# Reading a nanobody interface, one step at a time

The target is an L7Ae/L30e/S12e/Gadd45 family ribosomal protein from Xylanivirga thermophila.

Target sequence: MQTAKAKNNFFNILGICYGAGKMTTGSFAVERSIRKQKANLVIISKEASANTIKKFSNMCENRNINYIIIGDKLELGRAIGKEEQTILSIMDNNFIRLLLKEIEFLDTGVSSEWLK

Starting nanobody: QVQLQESGGGLVQAGGSLRLSCAASGRTLSIINMGWFRQAPGKEREFVATVSRLTGSTVYADFVKGRFTLSRDNAKNMVYLQMNSLKPEDTAVYYCGARQVFSGISTLEYVYYWGQGTQVTVSS

In silico complex, binder last:
Amino acid sequence: MQTAKAKNNFFNILGICYGAGKMTTGSFAVERSIRKQKANLVIISKEASANTIKKFSNMCENRNINYIIIGDKLELGRAIGKEEQTILSIMDNNFIRLLLKEIEFLDTGVSSEWLK
Amino acid sequence: QVQLQESGGGLVQAGGSLRLSCAASGRTLSIINMGWFRQAPGKEREFVATVSRLTGSTVYADFVKGRFTLSRDNAKNMVYLQMNSLKPEDTAVYYCGARQVFSGISTLEYVYYWGQGTQVTVSS
Repeated sequence: MQTAKAKNNFFNILGICYGAGKMTTGSFAVERSIRKQKANLVIISKEASANTIKKFSNMCENRNINYIIIGDKLELGRAIGKEEQTILSIMDNNFIRLLLKEIEFLDTGVSSEWLK
Repeated sequence: QVQLQESGGGLVQAGGSLRLSCAASGRTLSIINMGWFRQAPGKEREFVATVSRLTGSTVYADFVKGRFTLSRDNAKNMVYLQMNSLKPEDTAVYYCGARQVFSGISTLEYVYYWGQGTQVTVSS
């Protein structure tokens, strides 16, 4: 229940970030954002192909850009008003802080997950 | 994909101090948190402290009561646990942990990495 609520807030913040024009979506645009050092966080769907995950994670590692693998394509798409979305990047550090706060602070519910 | 190595454990008298270090290597840019856990003989592993890799925000277990301080050095992929005012009850194997998010449709899921542990022994 606590984990599900944190996940819902995460996706709500993604939608606000998209509506504010602080997000880049799609493989071509995200790749450009990484190469131009404009991406500060890359989000990859867990359903992305192995080749896609390898490509973008390697690009991020090579350029010291943080990335997370979260959500399926439908979840990411719905968060930003699209049908599906495989990959996106965030440029605004304030939105990144808000997004990470939703998934990093789990001390009351996290001890059993960490210990499993 | 990620390896963790603890160091800095040892024997110390009650009231003393130790500093634990954890070095992360591998694909560390996908890690969102790092932290410390401990396990005394015959007991379950328990949470000690965690830090956000990106924001630096920290969370401590209630028993810490300001005695331990967690810090990070992202350039070296290190986290440190400064332990002061040590008590015999703090005797345990201390483990470094790290996690990354890997999530499905309805719940957050995490991938967890653990070090091998470092022994801390506090004598009275």

The site spans the target's strand Y67–I70 and nearby helices and loops bearing K7, E61, E104 and W114. Every structure and outcome here is computed, with no binding measurements involved.

Numbering is sequential along each chain, not an antibody scheme. Mutations always belong to the binder, and each step is compared with the baseline, the best design so far.

## Step 1

Problem: Binder I32, in CDR1, rests against target I103 and E104. What does I32L do?

Solution: Predicted affinity falls, and the mutation is dropped. No reliable binding pose emerges. Both residues are equally large and hydrophobic, so shape probably matters here.

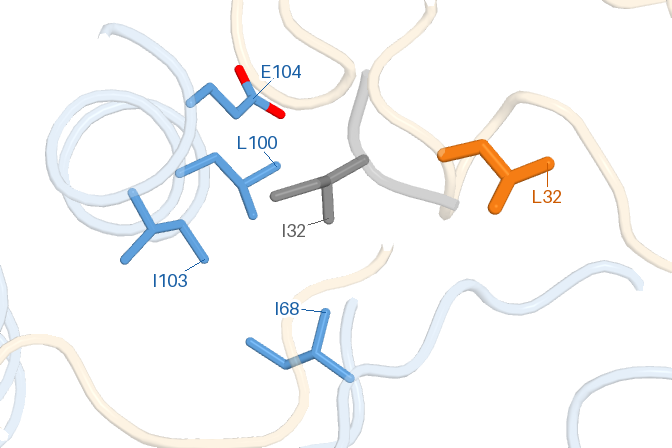
I32L overlaid on the baseline pose near target I103 and E104, with the old side chain gray, the new one orange and target residues blue. These views use one predicted model apiece and draw its polar contacts as dashes; the text goes by what most predictions agree on, which may be fewer bonds.

## Step 2

Problem: Binder S30, in CDR1, lies against target Y67. How does S30F fare?

Solution: It underperforms in silico and is discarded. The complex cannot be placed with confidence, perhaps because a ring crowds the strand.

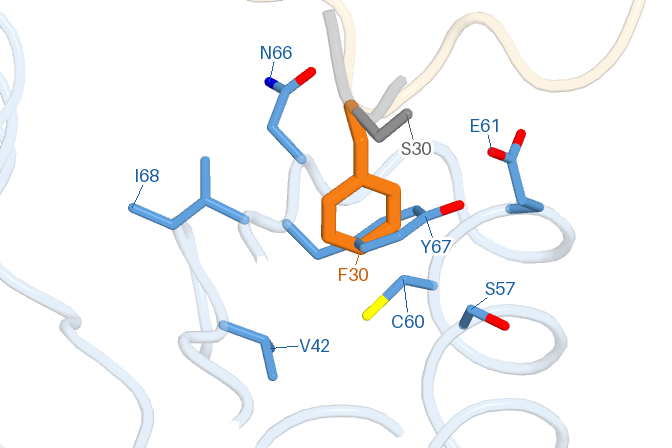
S30F overlaid on the baseline pose near target E61 and Y67.

## Step 3

Problem: Binder N33 (CDR1) grazes target E104 and W114, and binder S57 (CDR2) has no consistent partner. Binder S103 (CDR3) hydrogen-bonds to target K7 and pairs backbones with G71. What follows from N33Y+S57T+S103G?

Solution: Predicted affinity rises, and all three carry forward. Y33 presses against target E104 and W114, T57 brushes E104, and G103 trades the K7 bond for additional backbone pairing with I69. The larger ring and flexible glycine may both improve the fit, but their contributions cannot be separated.

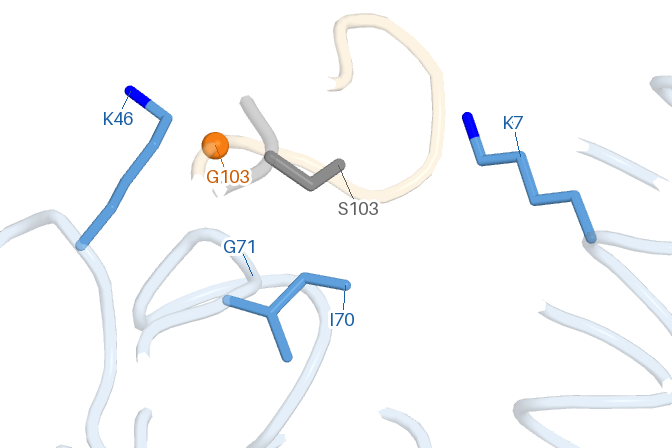
S103G beside target K7, I70 and G71.

## Step 4

Problem: Binder V101, in CDR3, skims target I69 and I70. What does V101I change?

Solution: Predicted affinity is about level, so the baseline stays. Isoleucine also reaches target I103 and D107, apparently too lightly to matter.

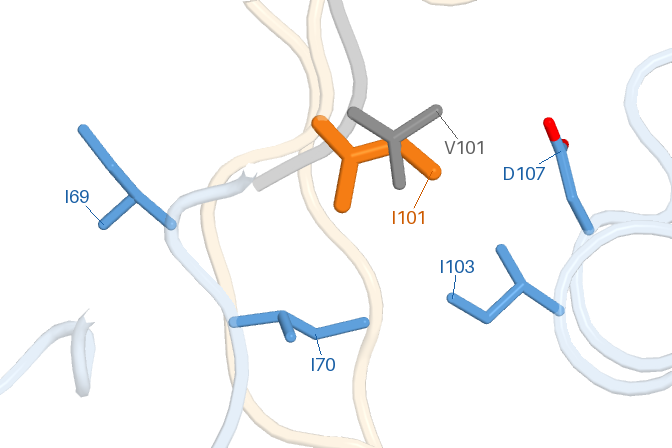
V101I near target I69, I70, I103 and D107.

## Step 5

Problem: Binder I32 now sits against target I68, while V101 still skims I69 and I70. How does I32F+V101I compare?

Solution: The pair outperforms in silico and becomes the baseline. F32 lies across target L100, I103 and E104, while I101 makes only light contact. Since V101I alone was neutral, the likely driver is the ring covering this largely hydrophobic helix face.

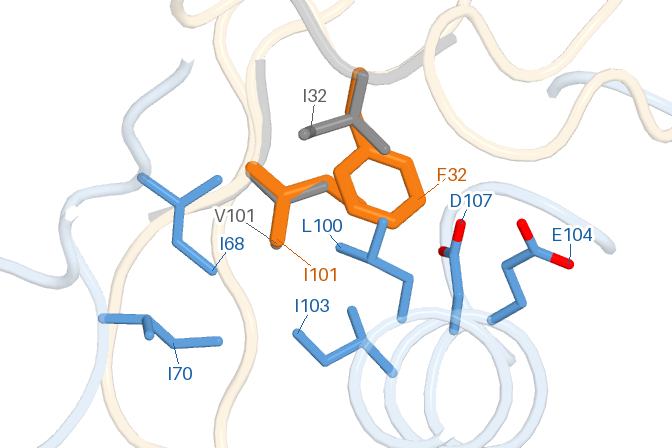
I32F+V101I near target I68, L100, I103 and E104.

## Step 6

Problem: Binder F32 covers target L100, I103 and E104, binder T57 hydrogen-bonds to target K101, and binder Y112 (CDR3) leans on target W114. What about F32N+T57S+Y112D?

Solution: Predicted affinity falls sharply, and the baseline stands. The binder shifts: N32 only grazes target I68, S57 bonds to E104, and D112 has no stable partner. Losing two aromatic contacts is a plausible cause, though no mutation is isolated here.

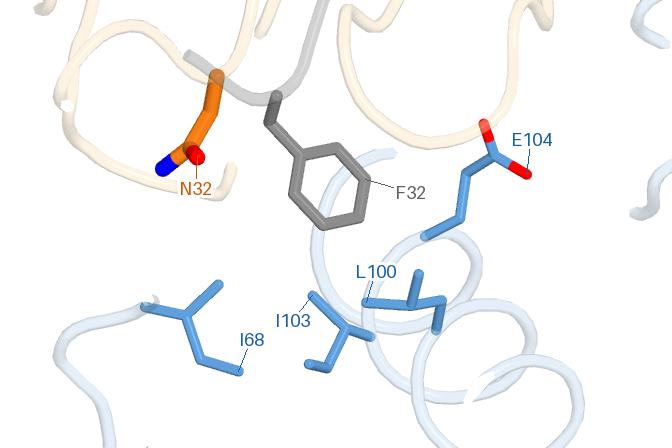
F32N near target I68, L100, I103 and E104.

## Step 7

Problem: Binder T57 hydrogen-bonds to target K101. What is the effect of T57D?

Solution: It underperforms badly in silico and is dropped. D57 forms a salt bridge with target R97, but the binder's Y33 and R53 lose hydrogen bonds to target D107 and N66. A negative charge near target E104 may cost more than the bridge returns.

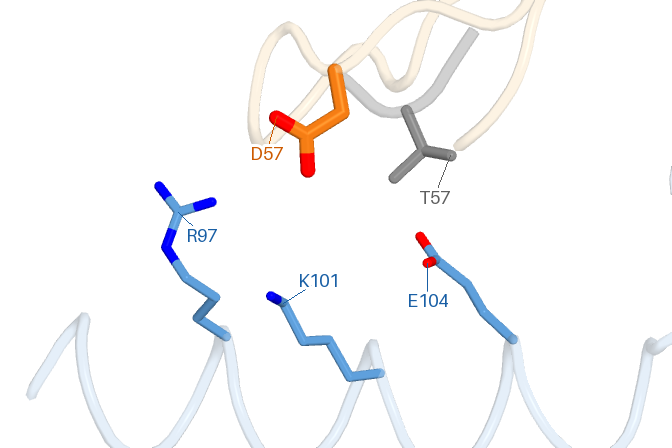
T57D among target R97, K101 and E104.

## Step 8

Problem: Binder R27 (CDR1) hydrogen-bonds to target S57 and N58 and touches E61. Binder I105 (CDR3) nestles among target K7, F10, F11, I70 and E75, and binder Y112 meets target W114. How does R27V+I105T+Y112F fare?

Solution: Predicted affinity falls steeply, so none is kept. No dependable pose remains. Valine lacks arginine's hydrogen bonding and threonine brings polarity to a greasy patch, but the blame cannot be assigned.

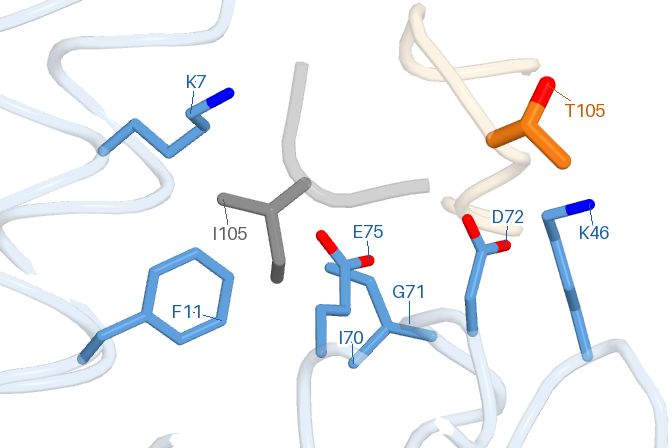
I105T overlaid on the baseline pose near target K7, F11 and I70.

## Step 9

Problem: Binder Y33 touches and hydrogen-bonds to target D107. What does Y33V do?

Solution: The variant underperforms by a wide margin in silico and is set aside. Its placement is uncertain, probably because valine has neither the reach nor the hydroxyl to engage the aspartate.

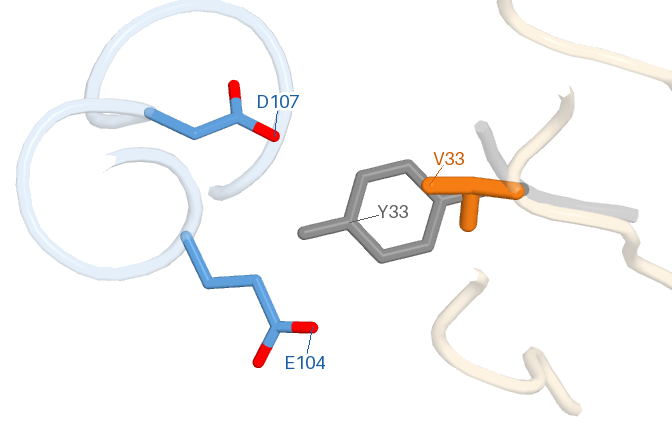
Y33V overlaid on the baseline pose near target E104 and D107.

## Step 10

Problem: Binder A98, in CDR3, just brushes target W114. What happens with A98Y?

Solution: Predicted affinity falls a long way, leaving the baseline unchanged. Y98 finds no lasting partner, and binder S30, T55 and T57 lose contacts. These distant losses do not explain the result well, though the added bulk may distort the loops.

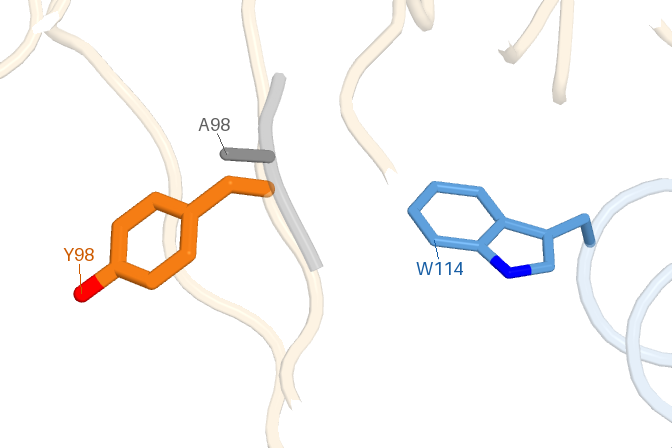
A98Y near target W114.

## Step 11

Problem: Binder F32 covers target L100, I103 and E104. Binder I101 skims target I69, I70, I103 and D107, and Y112 meets target W114. How does F32L+I101Y+Y112F compare?

Solution: It underperforms in silico and is not retained. Y101 contacts target I70 and I103 and bonds to D107, while F112 touches E113 and W114. L32, however, reaches only I68. Uncovering the helix may outweigh the gains, consistent with leucine's showing in step 1, although three changes leave the cause open.

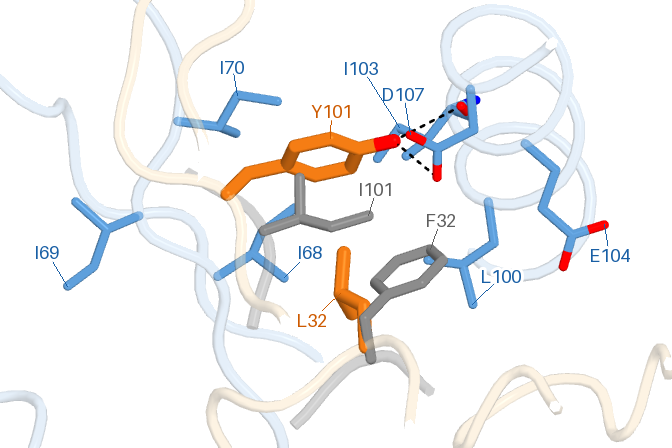
I101Y+F32L near target I68, I70, I103 and D107.

## Step 12

Problem: Binder Y112 rests on target W114. What does Y112D do alone?

Solution: Predicted affinity falls heavily, and tyrosine stays. No convincing pose is found. Aspartate removes ring contact and puts negative charge near target E113, either of which may hurt. This mutation alone could account for step 6.

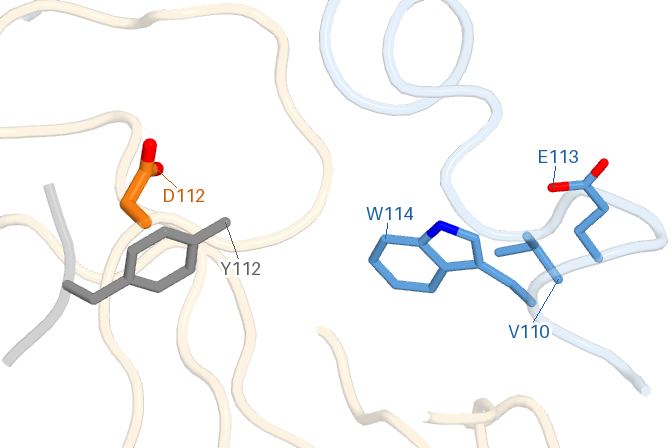
Y112D near target V110, E113 and W114.

## Step 13

Problem: Binder R27 bonds to target S57 and N58, binder L54 (CDR2) touches target N66 and L100, and binder Y110 (CDR3) bonds to target D107 and touches V110. What follows from R27Y+L54S+Y110V?

Solution: The trio underperforms severely in silico and is discarded. The binding arrangement becomes unclear. Three contact points change at once, so none can be singled out.

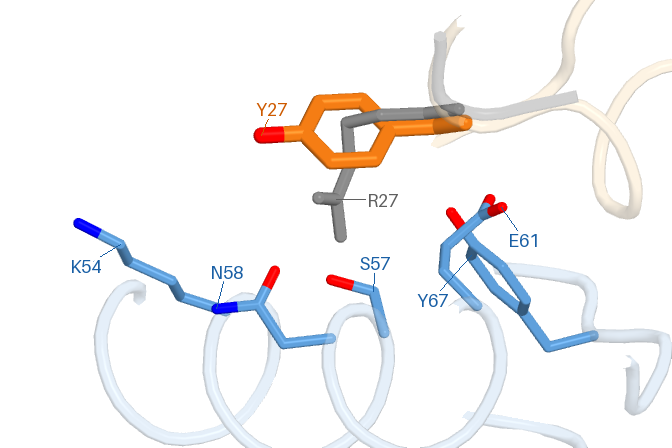
R27Y overlaid on the baseline pose near target S57, N58 and E61.

## Step 14

Problem: Binder L29, in CDR1, contacts target E61, N64, I65 and Y67, and its backbone bonds to E61 and Y67. What is the effect of L29N?

Solution: Predicted affinity rises, making this the baseline. N29 keeps those contacts and adds hydrogen bonds to target N64 and N66, although binder T55 and I105 lose some contacts. An amide of roughly leucine's size seems better matched to this polar loop.

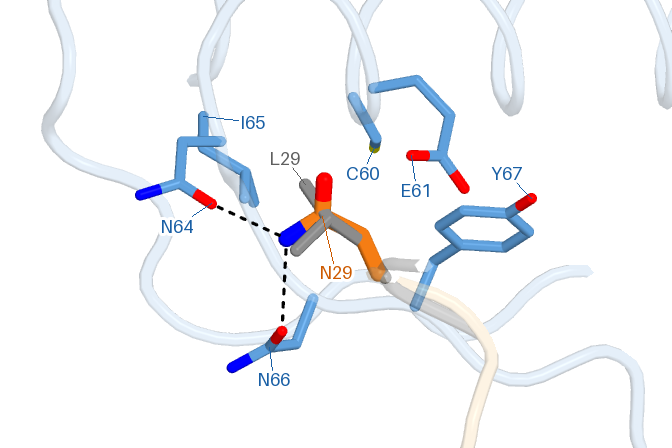
L29N beside target E61, N64, N66 and Y67.

## Step 15

Problem: Binder S52, in CDR2, hydrogen-bonds to target E104. How does S52G fare?

Solution: Predicted affinity falls markedly, so serine remains. The variant has no trustworthy pose. Glycine removes the hydroxyl and may also loosen the loop.

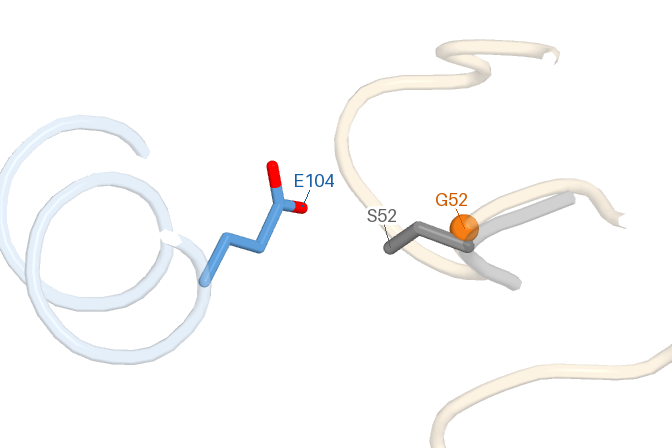
S52G overlaid on the baseline pose near target E104.

## Step 16

Problem: Binder N29 bonds to target N64 and N66, while F32 contacts target I68, L100, I103 and E104. What does N29G+F32I do?

Solution: It underperforms greatly in silico and is dropped. G29 makes only backbone bonds, and I32 reaches just target I68 and L100. Binder R53, T55 and T57 also lose contacts. Both smaller residues plausibly contribute.

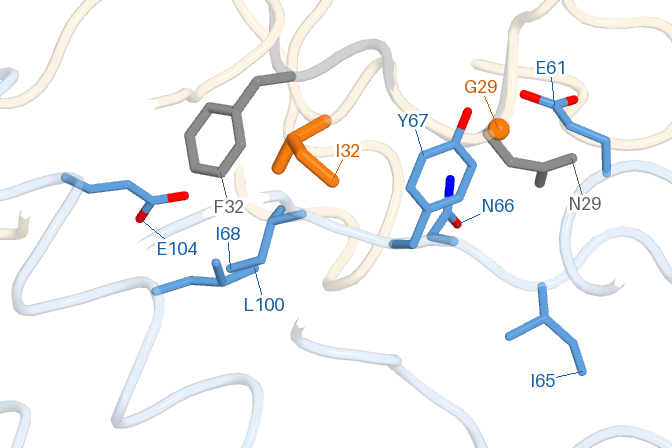
N29G+F32I near target N66, Y67, I68 and L100.

## The resulting design

The best design comes from step 14 and carries L29N+I32F+N33Y+S57T+V101I+S103G. It far outperforms the starting nanobody in silico, with a confidently predicted interface.

Final sequence: QVQLQESGGGLVQAGGSLRLSCAASGRTNSIFYMGWFRQAPGKEREFVATVSRLTGTTVYADFVKGRFTLSRDNAKNMVYLQMNSLKPEDTAVYYCGARQIFGGISTLEYVYYWGQGTQVTVSS

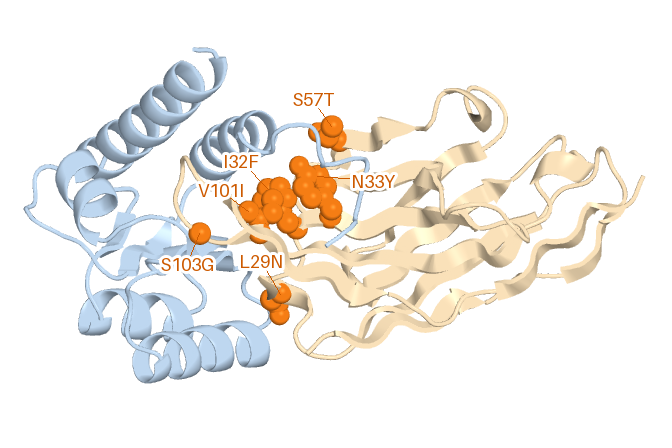
The final complex, with the target pale blue, the binder pale orange and side chains differing from the start as orange spheres.

## What this target wants

The predictions favor an aromatic ring at binder position 32 over target L100 and I103, tyrosine at 33 reaching D107, and a ring at 112 against target W114. They favor asparagine at 29 for target N64 and N66, and neutral hydroxyl groups at 52 and 57 around E104.

Binder N29 and G103 also pair backbones with the target's strand region. Binder R27, L54, I105 and Y110 supply polar and hydrophobic contacts that look worth preserving, though they were only changed in combinations.

The predictions disfavor bulky rings at binder positions 30 and 98, aspartate at 57 or 112, and trimming the side chains at 33 or 52.